Biochemist: A loop proline, ringed by the binder's aromatic side chains, marks this site on a lipoprotein antigen from Erythrobacteraceae.

The target is: MNMRFVAPLACAAALLSACSSADEPAEEAAPETPAPVLTNSPTPIAAPDGSPLAPGSWSINESASGASATFGQADTDPLVNITCNRESNGLTLSINTPKLGSQAWVIEAGGTAARLDTMSNGEVVPYQVAAIALDAPVFGGFVQPGGTIEMTGPAGEVIRLPTAPGIRRVFEACA

The starting 75-residue minibinder is: QISYYLFSISKKILKEVLELIKKGKINEEEIEKLTEKYSEEYYNQHGKEANFNYEEIKEYYKKQILKLIEKYKKQ

Predicted complex (target, then binder):
């Protein structure tokens, strides 16, 4: 008979330890960013105030050389382009309009406005092209959901587009 | 071939200018027909809703058509 007696040994091995008990890294807040809307339903026919929107929709394209947002109908030349060239880190905005030489366009979005000085591309399809800089507040308005981008030409031409959160990816490619 | 026609106005204009050159049909009447055709197409797609001036559209396309003819003309 017999039984068993196991004496406990206390060894103070102090090599502890502490790997994960004392440090509390700053907790990163869970991201609450809504997923970007890449493609969409049919483009709204009118702005929230009832003014007519240009027909078409935004398409966002990304590549190793940069990114672009193009607005237009599927079977036409785009009405508006926003292009980032990653090599030059340059952003441009192009407006399909039959104007020669240099023009001035007023862009309104998100409750702010800016003037763009544009120049004809001299091509068969008529684009007026401006270099743009993201420090202008108006471009923040391009990406707010449910808004309107309004572009007014020098003779009172008006182009109204829906905003598109996906345009942010084009801006960020050149940020 | 049908998808070819869906690409852009610029490709259509170039093709028609090259055909006129090839056929020896460059004259004021044919230039005006092309100018009117593509000016009307642009106006219906974009210019009407944006309040673009139709005469400005015509001046632009006529100038571009003449530039294409000069670039590719037979002498």
């Amino acid at each position: 008979m017999n039984m068993r007696f196991v004496a406990p040994l206390a060894c103070a091995a102090a090599l502890l330890s502490a790997c994960s008990s004392a440090d509390e890294p700053a907790e990163e807040a869970a991201p609450e960013t809504p997923a970007p809307v890449l493609t969409n339903s049919p483009t709204p026919i009118a702005a929230p105030d009832g003014s007519p929107l240009a027909p078409g929709s935004w398409s966002i394209n990304e590549s190793a050389s940069g990114a672009s947002a193009t607005f237009g109908q599927a079977d036409t030349d785009p009405l508006v382009n926003i292009t980032c060239n990653r090599e030059s880190n340059g952003l441009t905005l192009s407006i399909n309009t039959p104007k020669l030489g240099s023009q001035a366009w007023v862009i309104e979005a998100g409750g702010t406005a800016a003037r763009l000085d544009t120049m004809s591309n001299g091509e068969v399809v008529p684009y007026q092209v401006a270099a743009i800089a993201l420090d202008a507040p108006v471009f923040g308005g391009f990406v707010q959901p449910g808004g309107t981008i309004e572009m007014t030409g020098p003779a009172g031409e008006v182009i109204r587009l829906p905003t598109a959160p996906g345009i942010r990816r084009v801006f960020e490619a050149c940020a | 071939q049908i998808s070819y026609y869906l690409f852009s106005i610029s490709k259509k204009i170039l093709k028609e200018v090259l055909e006129l050159i090839k056929k020896g049909k460059i004259n004021e009447e044919e230039i005006e027909k092309l100018t009117e055709k593509y000016s009307e197409e642009y106006y219906n797609q974009h210019g009407k809703e944006a309040n673009f001036n139709y005469e400005e559209i015509k001046e632009y396309y006529k100038k571009q058509i003449l530039k294409l003819i000069e670039k590719y003309k037979k002498q």

Structural biologist: That proline is target P98. All structures and changes in binding here are predictions, not measurements.

Biochemist: What does Y5N+S8G do in the binder's N-terminal loop?

Structural biologist: Predicted affinity rises, making this mutant the current lead. Y5 has no stable partner, whereas N5 rests against target D75 and T76, and its backbone hydrogen-bonds to D77. Glycine may help the loop bend, but neither swap is tested alone.

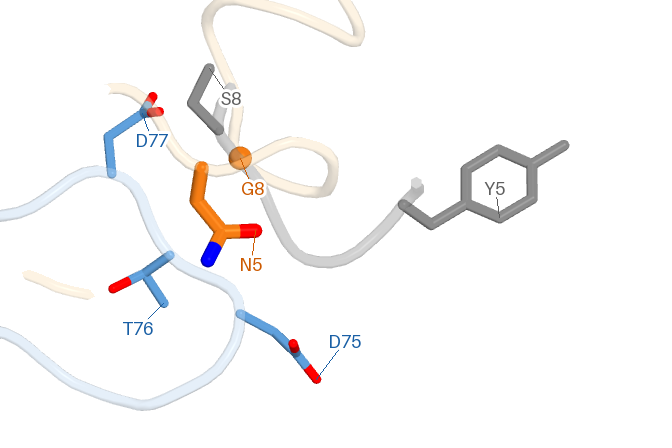
Y5N+S8G near target D75, T76 and D77, with the old binder overlaid on the new pose, old side chains gray, new ones orange and target residues blue. Each close-up shows one of several predicted models, with close polar atoms joined by dashes; the text goes by what most predictions agree on, which may be fewer bonds.

Biochemist: And A50P, in the loop after helix 2?

Structural biologist: It scores far below the lead, with no reliable pose. A50 makes a backbone hydrogen bond with target strand residue V158, and proline, rigid and lacking an amide hydrogen, probably disrupts that pairing.

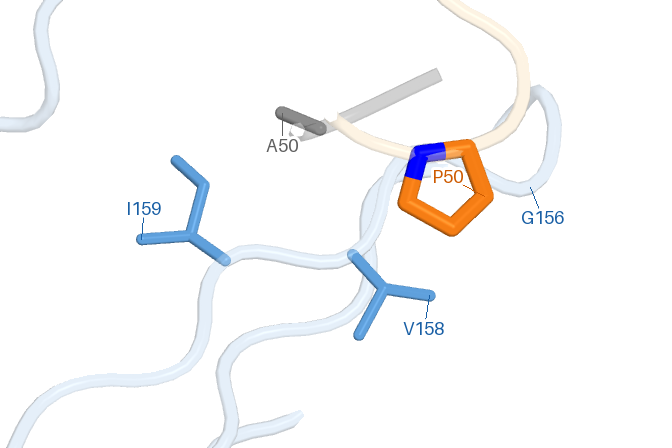
A50P on the earlier pose, beside target G156, V158 and I159.

Biochemist: What about Y60W in helix 3?

Structural biologist: Predicted affinity holds level, so tyrosine stays. Both rings cover target P98, K99, L100 and P126, while the hydrogen bond to the target backbone shifts from E123 to V124. Either large aromatic seems to fit.

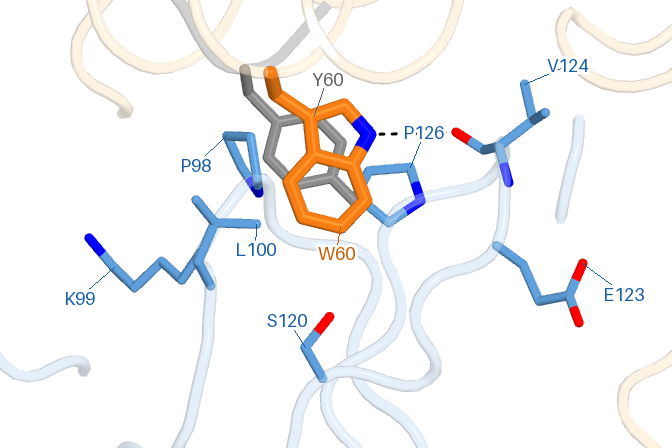
Y60W among target P98, K99, L100, E123, V124 and P126.

Biochemist: And Y42F in helix 2?

Structural biologist: It scores about even with the lead and isn't kept. Phenylalanine loses the hydrogen bond to the backbone of target N96 but still lies against P98, suggesting that the ring matters more than the hydroxyl.

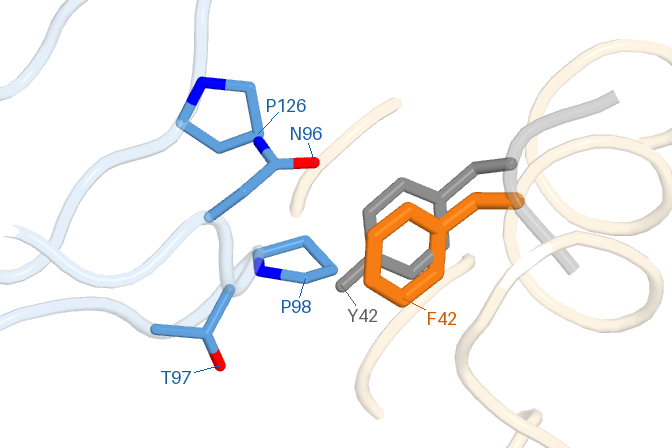
Y42F beside target N96, T97, P98 and P126.

Biochemist: How about Y42P?

Structural biologist: That is a far poorer predicted binder, and its placement is uncertain. Proline removes the aromatic ring from target P98 and probably distorts the helix too.

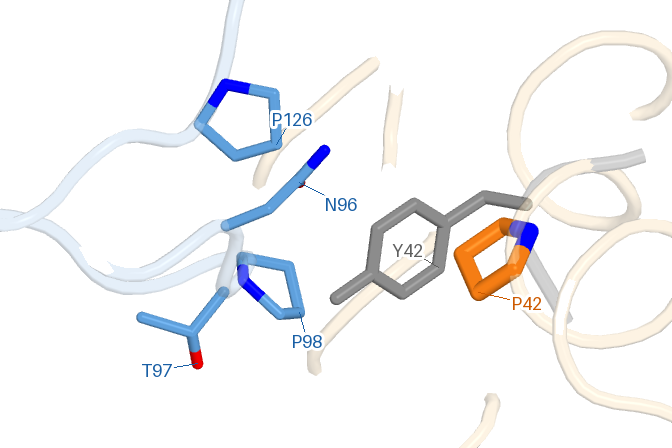
Y42P on the earlier pose, near target N96 and P98.

Biochemist: What happens with Y4V+Y60N+Y61D+K63V?

Structural biologist: Predicted affinity falls. In the binder's loop, V4 gives up tyrosine's contacts with target N121, V125 and Y127. In helix 3, N60 retains only target P98, D61 stays peripheral and V63 meets target L100. Lost aromatic surface is a plausible cause.

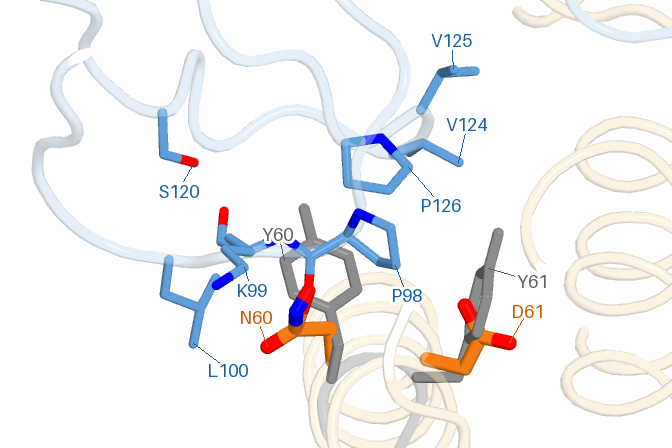
Y60N+Y61D near target P98, L100, V124 and P126.

Biochemist: And H46Q, just after helix 2?

Structural biologist: It is a better predicted binder and becomes the lead. Histidine leans on target L79, while glutamine only grazes L79 and N96, so local contacts don't explain the gain. Elsewhere, binder G8 gains a backbone hydrogen bond with target D75, though binder I9 and Q45 lose theirs to the target.

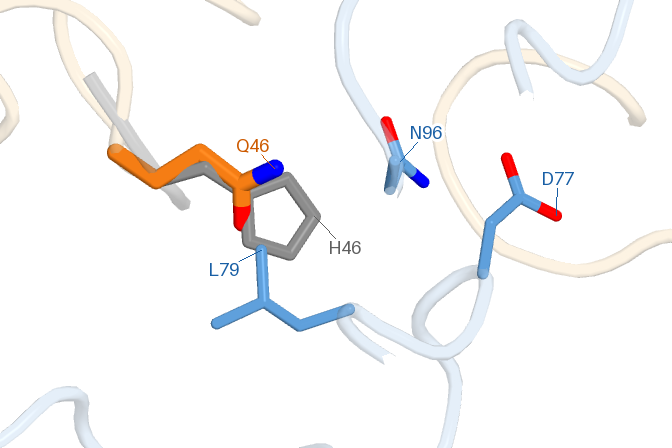
H46Q beside target D77, L79 and N96.

Biochemist: What about F7N in the N-terminal loop?

Structural biologist: Predicted affinity falls sharply. Both residues touch target D75 and T76 and hydrogen-bond to D77 through their backbone, so the contacts offer no explanation. Perhaps the ring's bulk steadies the loop.

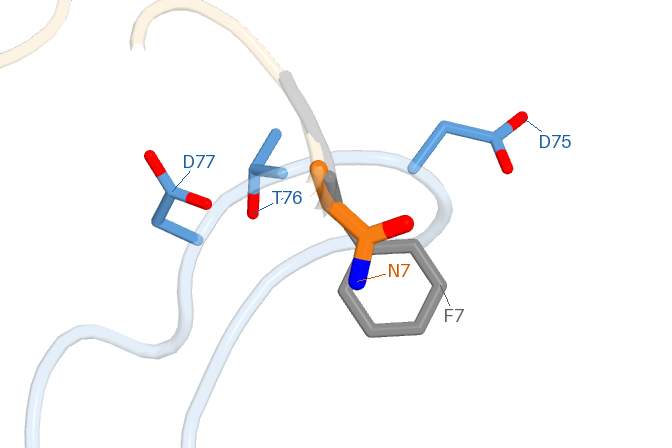
F7N against target D75, T76 and D77.

Biochemist: How does I2V+Q45V+I57H+Y60W fare?

Structural biologist: It is expected to be a much weaker binder, with no trustworthy pose. In the lead, I2 and Q45 make little or no contact, and Y60W alone is neutral in an earlier background. That casts suspicion on I57H in helix 3, which puts a polar ring where isoleucine meets target P98.

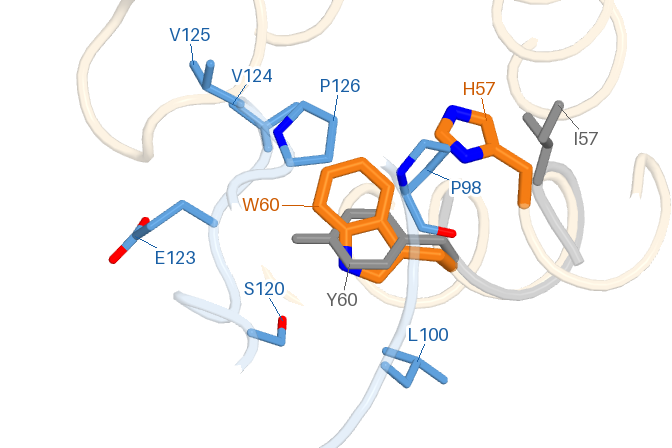
I57H+Y60W on the earlier pose, near target P98, L100, V124 and P126.

Biochemist: And K71I, late in helix 3?

Structural biologist: Predicted affinity is essentially unchanged, and the lead stands. Neither side chain makes lasting contact with the target.

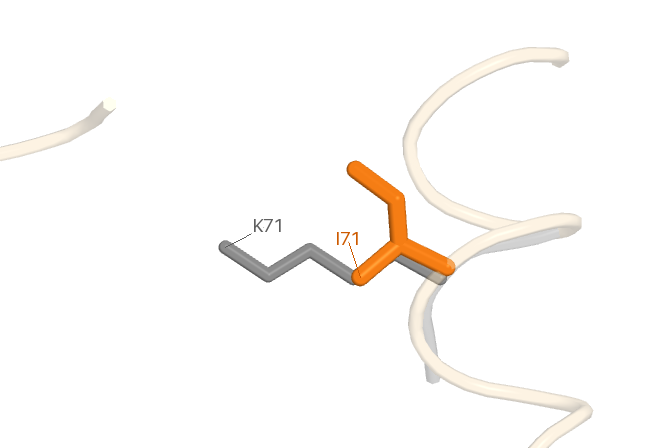
K71I, with no target residue close enough to draw.

Biochemist: What does F7L+Q45I do?

Structural biologist: It scores far below the lead. I45 in helix 2 reaches target T76, but L7 loses target D75 and T76 and the hydrogen bond to D77. Binder G8 also loses its backbone bond. Together with F7N, this suggests that position 7 prefers an aromatic ring.

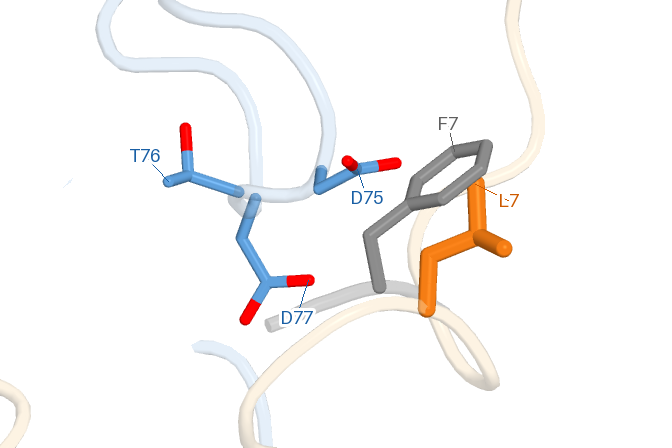
F7L beside target D75, T76 and D77.

Biochemist: And Q1N+F52H, both in loops?

Structural biologist: This mutant is a much poorer predicted binder and can't be placed reliably. Q1 has no regular partner, whereas F52 nestles against target T97, W105 and E157. The smaller, more polar histidine is the likelier cause, though it isn't isolated.

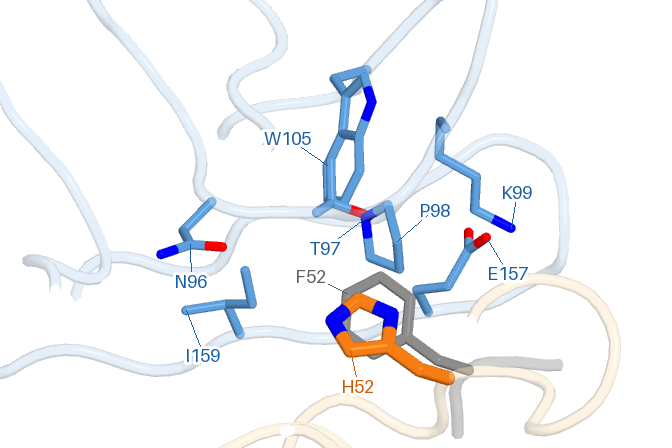
F52H among target T97, P98, W105 and E157.

Biochemist: What about Q1N+L6P?

Structural biologist: It is expected to be a weaker binder. N1 merely brushes target T83, and P6 loses leucine's contact with target V125. Binder F7 and G8 lose their backbone bonds to the target, so proline may be reshaping the loop.

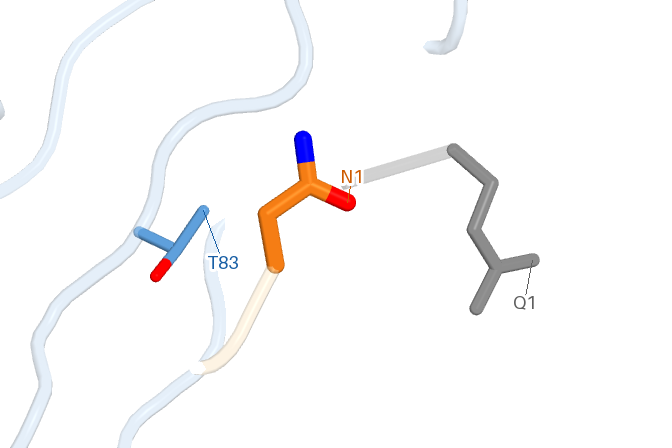
Q1N near target T83, with the old binder overlaid on the new pose.

Biochemist: How about E30I+E56D+E59V+K71I, across helices 2 and 3?

Structural biologist: It scores above the lead, and all four swaps carry forward. The shorter D56 keeps the salt bridge to target K99 without glutamate's close approach to target E157, plausibly easing repulsion. V59 makes less contact with target L100 than E59 does, and positions 30 and 71 remain off the interface. No single swap can take the credit.

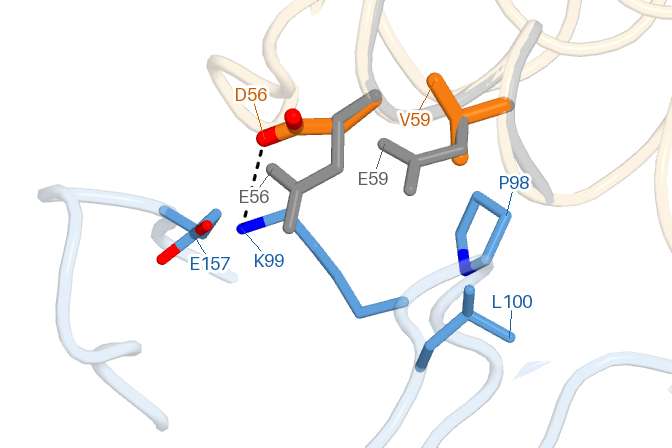
E56D+E59V near target P98, K99, L100 and E157.

Biochemist: And Y42H+Q64E?

Structural biologist: Predicted affinity falls steeply. H42 still touches target P98 but loses tyrosine's hydrogen bonds to N96. E64 in helix 3 stays against target E123 and V124, now placing acid beside acid. Either swap could be responsible, and binder L6 also loses its packing.

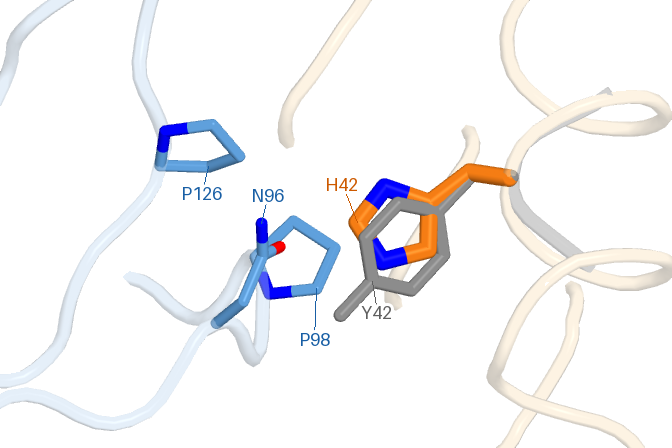
Y42H near target N96, P98 and P126, with the old binder overlaid on the new pose.

Biochemist: What does A50Y+N51G do in the loop after helix 2?

Structural biologist: It is expected to be a stronger binder and takes the lead. Y50 keeps alanine's backbone pairing with target V158 and adds packing against A54, L79 and I159. G51 gives up asparagine's hydrogen bond to target G156. Covering the hydrophobic patch probably helps, though glycine's flexibility may contribute.

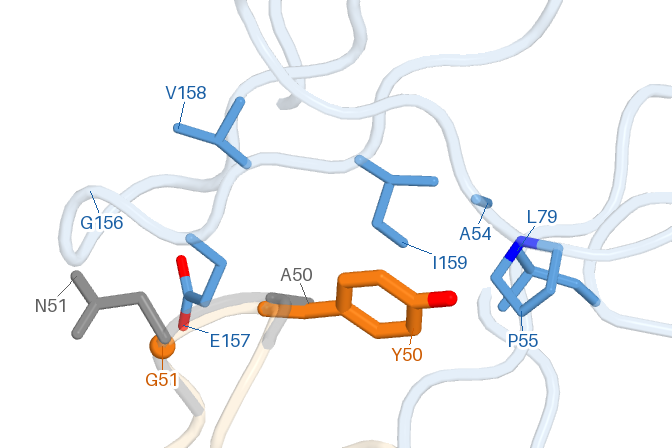
A50Y+N51G beside target A54, L79, G156, V158 and I159.

Biochemist: Which design comes out best overall?

Structural biologist: That one, a far better predicted binder than the start, with a confidently modelled interface. It carries Y5N+S8G+E30I+H46Q+A50Y+N51G+E56D+E59V+K71I.

Its sequence is: QISYNLFGISKKILKEVLELIKKGKINEEIIEKLTEKYSEEYYNQQGKEYGFNYEDIKVYYKKQILKLIEIYKKQ

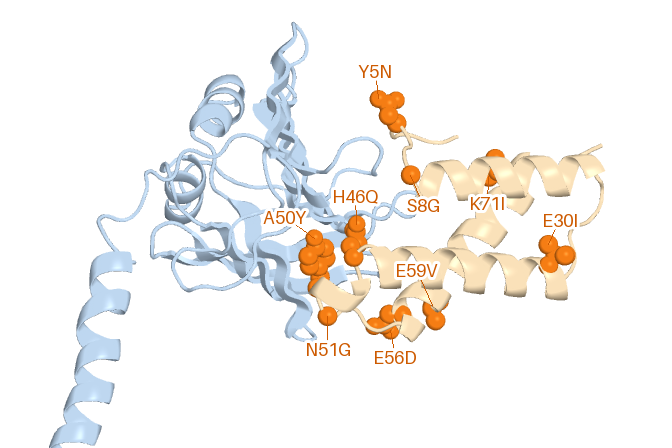
The final complex, with the target pale blue, the binder pale orange and side chains that differ from the start as orange spheres.

Biochemist: So what does this target want from a binder?

Structural biologist: The predictions favor a hydrophobic collar around target P98: tyrosine or phenylalanine at binder position 42, phenylalanine at 52, isoleucine at 57, and tyrosine or tryptophan at 60. They also favor an N-terminal loop that lays Y4 and L6 against target V125, with F7 and G8 along target D75 to D77. Judging from combined swaps, binder position 50 suits a tyrosine that preserves backbone pairing with target V158, and 56 suits a short acid facing target K99. They disfavor proline at 42 or 50 and asparagine at 7. Less certainly, they argue against proline at 6, leucine at 7, histidine in the collar and an acid beside target E123.